A leucine on the face of a helix sat in the middle of this binding site, with charged side chains around the edges. The target was a TetR family transcriptional regulator from Gammaproteobacteria, and the binder was a nanobody. All structures and outcomes here came from computation, with nothing measured in the lab.

Target sequence: MSMRARQDAEKQERRASILDAAERVFFAKGYDRATMDDIARQAKLSRGLLYVYFRDKQDILASIVLRAAESLRQRFRDTDRAELRGIDRIEAMGLNYLAFSIEEPNYFDVLTRAASDWLQADTLKDMNAIQICTGEVMDIMVRAINDGLADNSIDPQQVRNPLETALYLRGALHGVIMLTRNFVHRPEELHNVAPASLVEYTICTLSNSIRQR

Starting nanobody: QVKLEESGGGSVQTGGSLRLTCAASGRTRNVFVMGWFRQAPGKEREFVSGIQLLFGSTGYADSVKGRFTISRDNAKNTVDLQMNSLKPEDTAIYYCAAGQSASATLTEDRVVYWGQGTQVTVSS

A model of the two together, with the target as the first chain:
């Protein structure tokens, strides 16, 4: 390893350590209340040194969003198995999305809120990386649908456009997951339907809606 | 990759009990169902039992329902099959299986990872 490669690796390790600290601060206090001083204290760095790595709180948040997107992408990559039929890969991706929401709830929340409005303030290179990463997730879904059409596991009468189907399936599952998360402390708002049962029903129903019979 | 390792096989008399354990290691975050198949000499491999790791639902073949119980330990990434009231027809190689299905009942075409198998022998 060259001296430049070693210095680059050390800089990336320090940057990753700062992001780990920032995540702890953001997830404990919320993004709005978190400060650069809080992050510096958590990372055990001076404020000055922190600013060498990140311009501001938004710059740090964008990097955390990228981490969340990369985590989701890796889960989808791990279930994108060419030996499986397209319909089975779609079902697995739905299970992956649910598992992500349970196992990485803070990253799930960060991605959910990123879709609304928080990245509008900065056009850093990490914005492009985020868009490329989320585009790959969509590409994996579209590929599974196309493969299911080709292998006869997905009904062509139920798929007007593979991209529209991918967006619909994602949106429908996301909406039900959000419903269960938003009302975790208000079960009467779900008419006492068990949240896990509702999500299971949703994944199965969505998969079956395009399955070739 | 995911590696599945079975343990707990062996020989027992009719009416006896055995407990099989399957430990999953590797990239297990994308394993959503685990279970057991078995293959008796000269027969097709058949589903025995499964457990859905996200929903907790369980599935059993009719021939073992009421006698076998599947359970899991998510902290250890293990699944156990408690086999009670064993019969000579339960004699088989038992394979741990894992997949990415929402159903606790696996079919062979949906199994993604197989264990090496462990022998269970039930004598008269």

Numbering runs sequentially along each chain rather than following an antibody scheme. That central target residue, Leu95, was touched by all three of the nanobody's binding loops: by Phe32 in CDR1, Leu54 and Phe55 in CDR2, and Ala102 in CDR3. Each variant added a single substitution to the running best, beginning with the starting design.

## Variant 1: Ser57 to Tyr

Ser57 to Tyr produced weaker predicted binding. The CDR2 serine had only grazed the target's Glu200, and with tyrosine the complex could not be modelled confidently. The ring may have been too bulky for this edge of the interface.

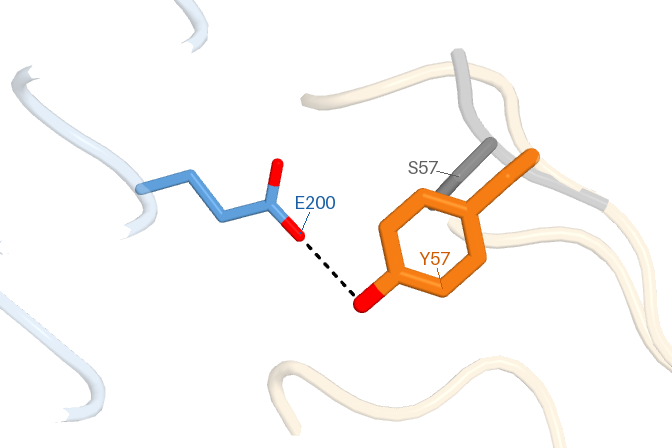
Ser57 to Tyr near the target's Glu200, with the old side chain gray, the new one orange and target residues blue. Here and below, any dashes link polar atoms that lie close in one sampled model; some don't hold up in repeat predictions, and the text doesn't count them.

## Variant 2: Ala102 to Leu

Carrying Ala102 to Leu, the binder was predicted to bind better, and it became the running best. Leucine kept alanine's backbone hydrogen bond to the target's Glu91 and its packing against Glu91 and Leu95, while also reaching Cys204. The longer nonpolar side chain probably filled space that a methyl group had left empty.

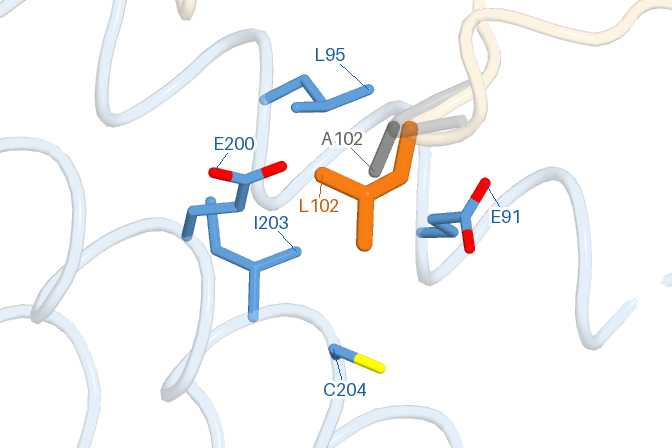
Ala102 to Leu beside the target's Glu91, Leu95 and Cys204.

## Variant 3: Val112 to Thr

The computed effect of Val112 to Thr on binding was negative. Both residues rested against the target's Arg81 from CDR3. Threonine has valine's shape with a hydroxyl replacing a methyl, so the spot seemed to prefer a nonpolar surface.

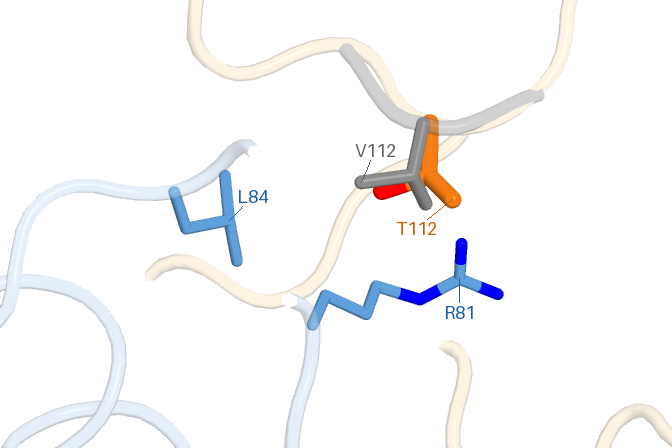
Val112 to Thr near the target's Arg81 and Leu84.

## Variant 4: Phe55 to Tyr

Phe55 to Tyr was marked down as probably a far worse binder. Phenylalanine had nestled among the target's Leu95, Leu98, Ala196 and Glu200, whereas tyrosine gave no reliable binding position. This largely nonpolar patch may have offered the added hydroxyl neither room nor a partner.

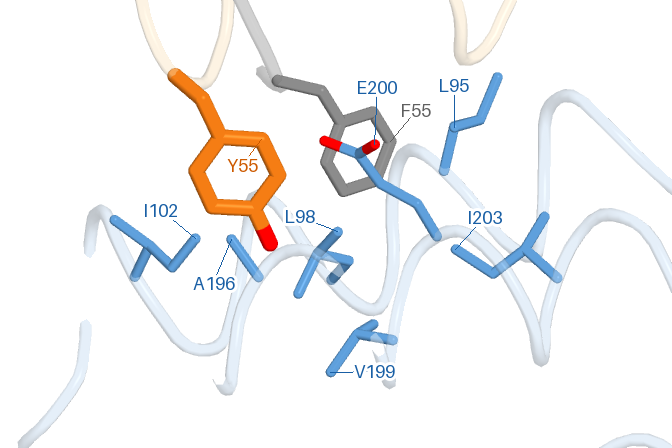
Phe55 to Tyr among the target's Leu95, Leu98, Ala196 and Glu200.

## Variant 5: Asn30 to Ser

Asn30 to Ser gave tighter predicted binding and was carried forward. The CDR1 asparagine had hydrogen-bonded to the target's Asp78 and leaned on Asp78 and Thr79, while serine kept only the packing against Asp78. These contacts did not explain the gain, though a smaller residue may have suited the loop.

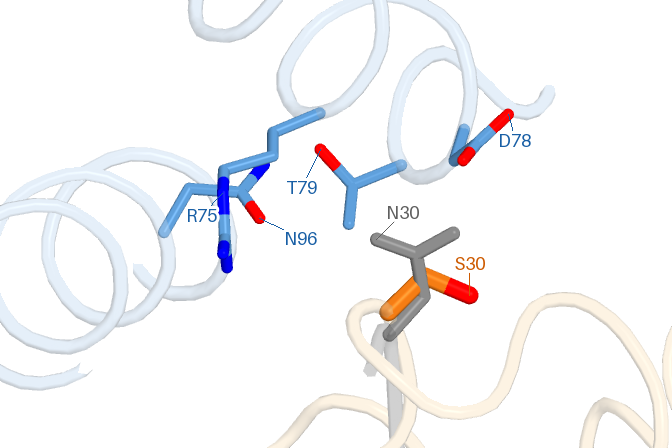
Asn30 to Ser beside the target's Asp78 and Thr79.

## Variant 6: Tyr113 to Ile

With Tyr113 to Ile, the binder was expected to bind about as well as the running best, which stayed in place. Tyrosine's hydrogen bond to the target's Arg81 disappeared, and isoleucine found no lasting contact. Meanwhile, the binder's Ser30 gained hydrogen bonds to the target's Asp78 and Asn96 as CDR1 contacts shifted, perhaps offsetting the loss.

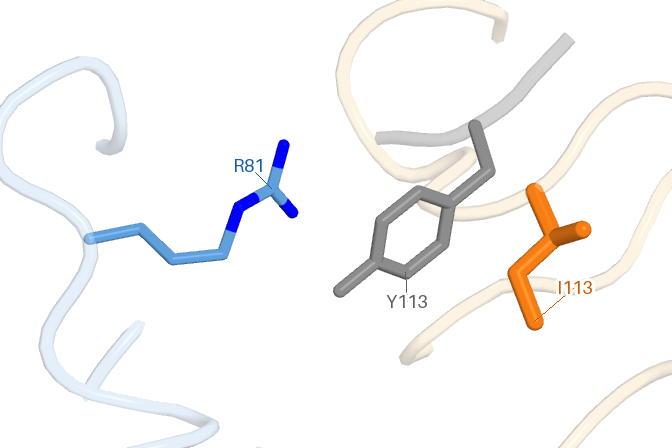
Tyr113 to Ile near the target's Arg81.

## Variant 7: Val112 to Ile

The modelled effect of Val112 to Ile was neutral, so valine stayed. By now valine touched both Arg81 and Leu84 of the target, while isoleucine touched only Arg81. Set beside the threonine result, this suggested that nonpolar character mattered more than exact size.

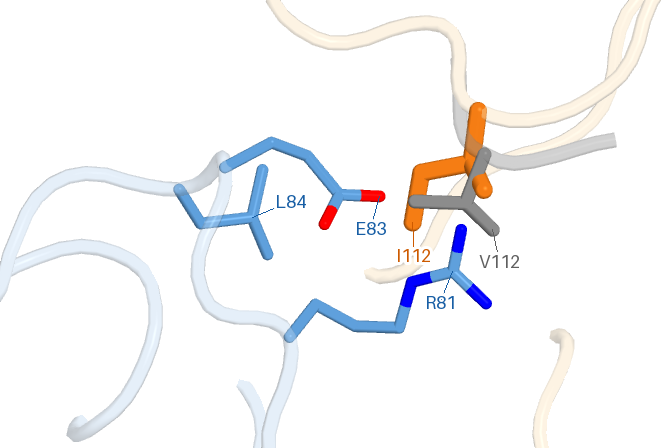
Val112 to Ile near the target's Arg81 and Leu84.

## Variant 8: Leu102 to Ile

Leu102 to Ile came out as a probably neutral change in predicted binding, and leucine was retained. Isoleucine preserved leucine's contacts and added the target's Glu200 and Ile203. The longer contact list brought no clear benefit, perhaps because either isomer filled the space adequately.

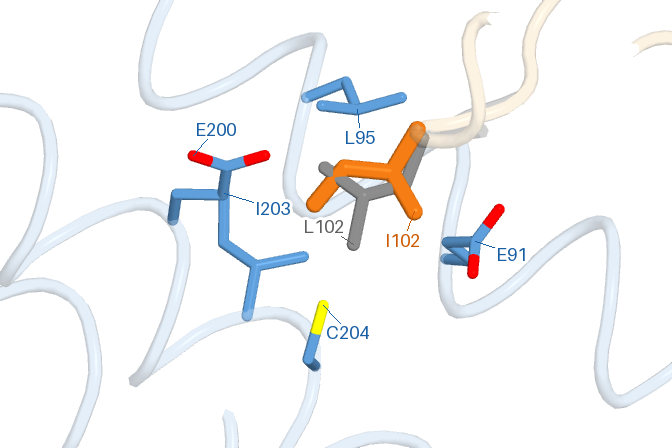
Leu102 to Ile among the target's Glu91, Leu95, Glu200, Ile203 and Cys204.

## Variant 9: Asp109 to Glu

Asp109 to Glu left predicted binding essentially unaltered and was not kept. Either acid in this CDR3 position barely brushed the target's Leu84, so lengthening the side chain presumably had little to act on.

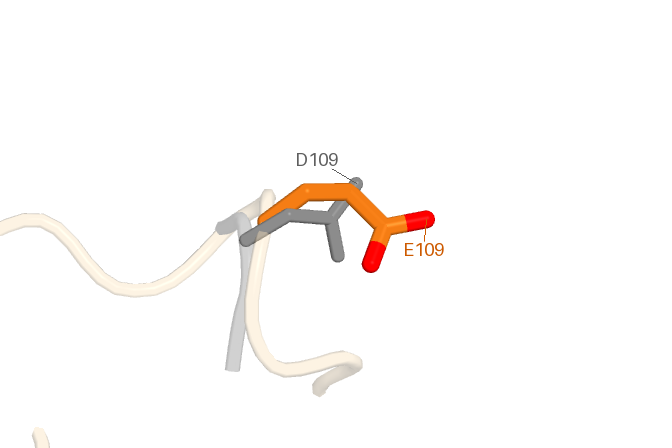
Asp109 to Glu, with no target residue close enough to be drawn.

## Variant 10: Ser57 to Thr

Carrying Ser57 to Thr, the binder was predicted to bind like the running best, so serine remained. Threonine made the same glancing contact with the target's Glu200. The position apparently had room for an extra methyl, though not for tyrosine's ring.

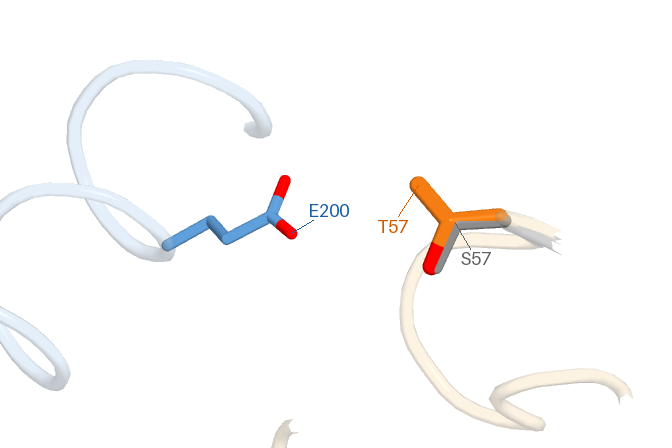
Ser57 to Thr near the target's Glu200.

## Variant 11: Ser30 to Lys

The effect of Ser30 to Lys on computed binding was negative. Like serine, lysine lay against the target's Asp78, but it formed no salt bridge despite the opposite charge. The binder's Gln100 also lost its hydrogen bond to the Asp78 backbone and its packing on Thr79. With serine ahead of both asparagine and lysine, small size looked like the advantage here.

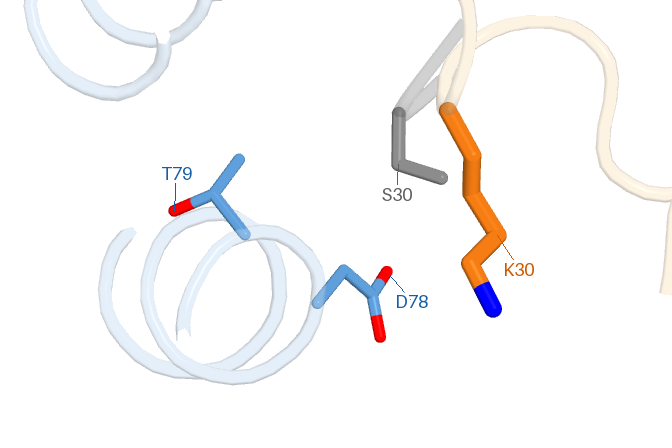
Ser30 to Lys beside the target's Asp78 and Thr79.

## Variant 12: Gln52 to Ala

Gln52 to Ala was predicted to make a much worse binder. Glutamine had scarcely touched the target's Leu95, yet without it no confident complex emerged. So faint a contact could not account for the loss, and the residue may instead have supported the shape of CDR2.

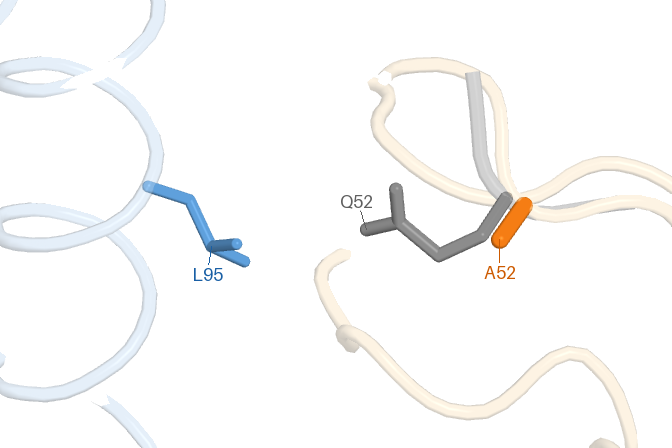
Gln52 to Ala near the target's Leu95.

## Variant 13: Leu102 to Tyr

Leu102 to Tyr produced far weaker modelled binding. Tyrosine kept the backbone hydrogen bond to the target's Glu91 and still met Glu91, Leu95 and Cys204, so its contact partners did not reveal the problem. A rigid ring with a polar tip probably fitted poorly where leucine and isoleucine had been comfortable.

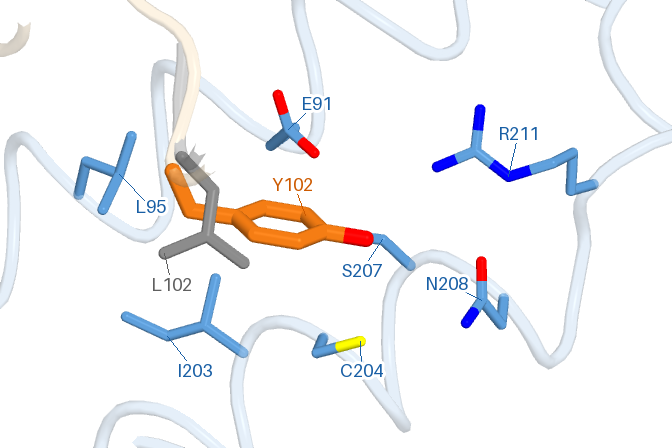
Leu102 to Tyr among the target's Glu91, Leu95, Ile203 and Cys204.

## Variant 14: Leu54 to Met

With Leu54 to Met, predicted binding roughly matched the running best, and leucine stayed. Methionine covered the target's Leu95 and Ala99 as leucine had, and reached Leu98 too. A flexible nonpolar chain of similar volume seemed to do the same job.

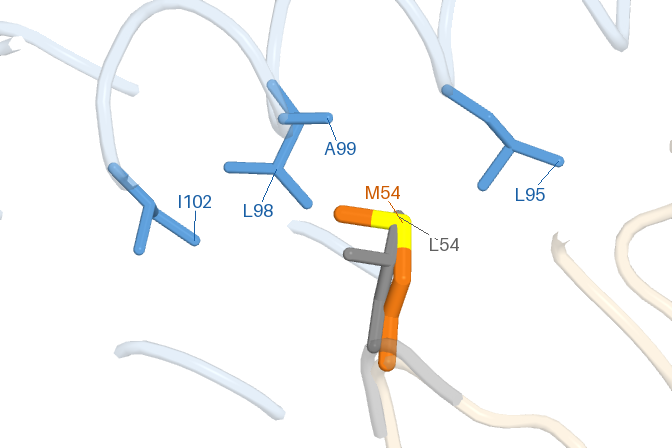
Leu54 to Met against the target's Leu95, Leu98 and Ala99.

## Variant 15: Arg27 to Lys

The predicted effect of Arg27 to Lys was positive, making this the running best. Lysine preserved the CDR1 salt bridge to the target's Asp78 and packed against that residue, whereas arginine had leaned on Gln74. The binder's Phe32 gained contact with the target's Thr79, and its Gln100 moved a hydrogen bond from the backbone of Asp78 to that of Thr79. The slimmer cation may have let the loops settle more closely.

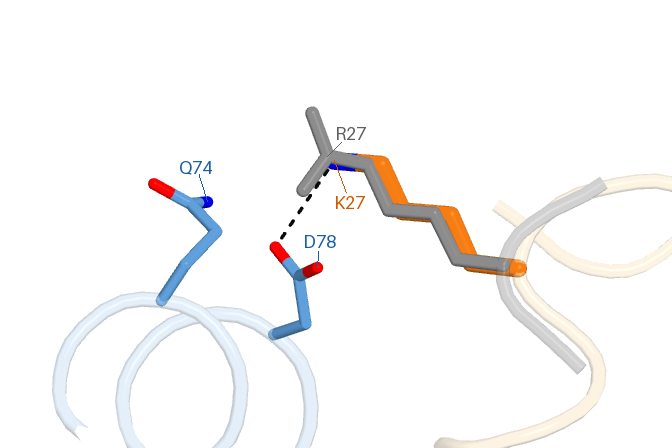
Arg27 to Lys near the target's Gln74 and Asp78.

## Variant 16: Leu54 to Trp

Leu54 to Trp was flagged as probably a far poorer binder. Tryptophan kept leucine's contact with the target's Ala99 but left Leu95 for the target's Ile102 and Glu103. Unlike methionine, it was probably too large to sit over the centre of the site.

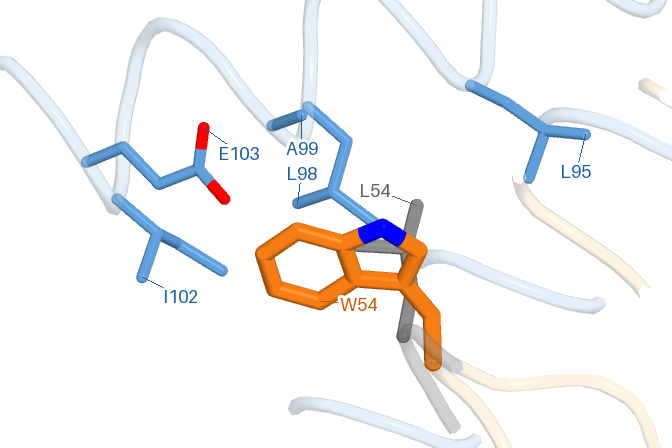
Leu54 to Trp near the target's Leu95, Ala99, Ile102 and Glu103.

## Variant 17: Phe32 to Trp

Phe32 to Trp led to much weaker predicted binding. Tryptophan added the target's Ala92 and Ala99 to phenylalanine's partners, Thr79, Leu95 and Asn96. However, the binder's Gln100 lost its packing on Ala92, and its Lys27 no longer packed on Asp78. The larger ring may have crowded its neighbours.

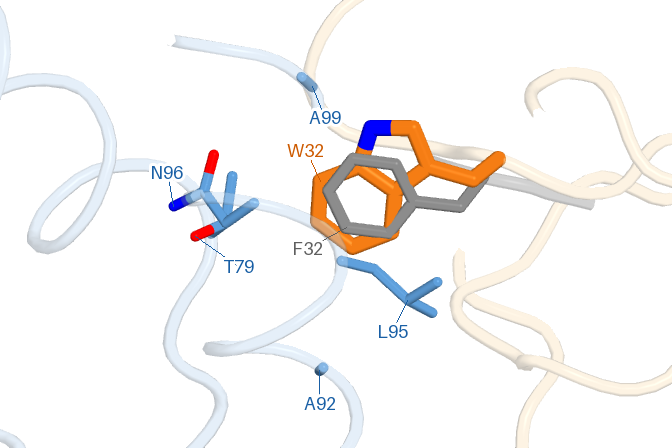
Phe32 to Trp among the target's Thr79, Ala92, Leu95, Asn96 and Ala99.

## Variant 18: Leu102 to Ala

Carrying Leu102 to Ala, the binder was predicted to bind worse than the running best. Alanine held on to the target's Glu91 and Leu95 but fell short of Ile203 and Cys204, and the binder's Arg110 lost its salt bridge to Glu91. This reversal supported the idea that leucine's reach mattered.

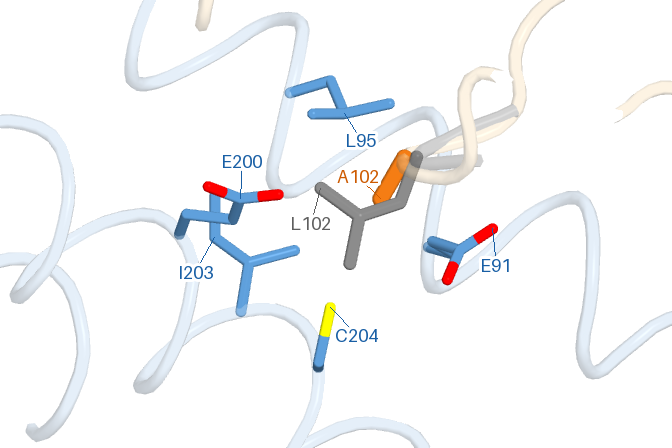
Leu102 to Ala near the target's Glu91, Leu95, Ile203 and Cys204.

## What the predictions favored

The best design overall was variant 15, combining Ala102 to Leu, Asn30 to Ser and Arg27 to Lys. Its interface was modelled with confidence, and it was predicted to bind far better than the starting nanobody.

Final nanobody: QVKLEESGGGSVQTGGSLRLTCAASGKTRSVFVMGWFRQAPGKEREFVSGIQLLFGSTGYADSVKGRFTISRDNAKNTVDLQMNSLKPEDTAIYYCAAGQSLSATLTEDRVVYWGQGTQVTVSS

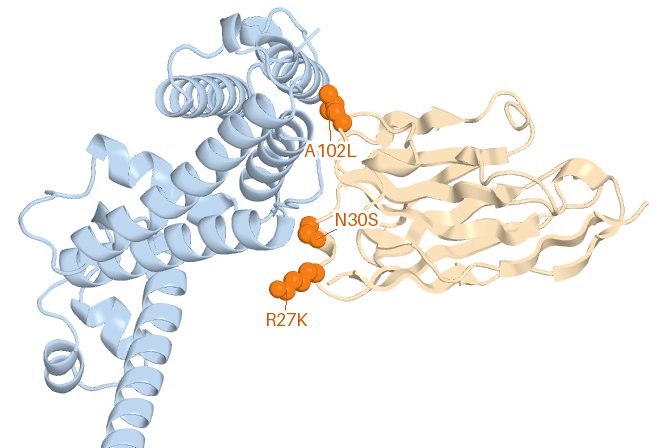
The final complex, with the target pale blue, the binder pale orange and side chains that differ from the start as orange spheres.

The predictions favored closely fitted nonpolar side chains on and around the target's Leu95. On the binder, that meant phenylalanine at 32 and 55, leucine or methionine at 54, and leucine or isoleucine at 102 to reach the target's Ile203 and Cys204. Valine or isoleucine suited binder position 112, beside the target's Arg81.

Around that core, the favored design met the target's acids with positive charges: Lys27 paired with Asp78, Arg29 with Glu103 and Glu104, and Arg110 with Asp88 and Glu91. Of these, only position 27 was varied. The models also preferred a small residue at binder positions 30 and 57, and glutamine over alanine at 52.

The changes they disfavored were tryptophan at 32 or 54, tyrosine at 55, 57 or 102, threonine at 112, lysine at 30, and shrinking 102 to alanine. Touching more of the target did not by itself improve predicted binding, which appeared to depend on side chains fitting the space available.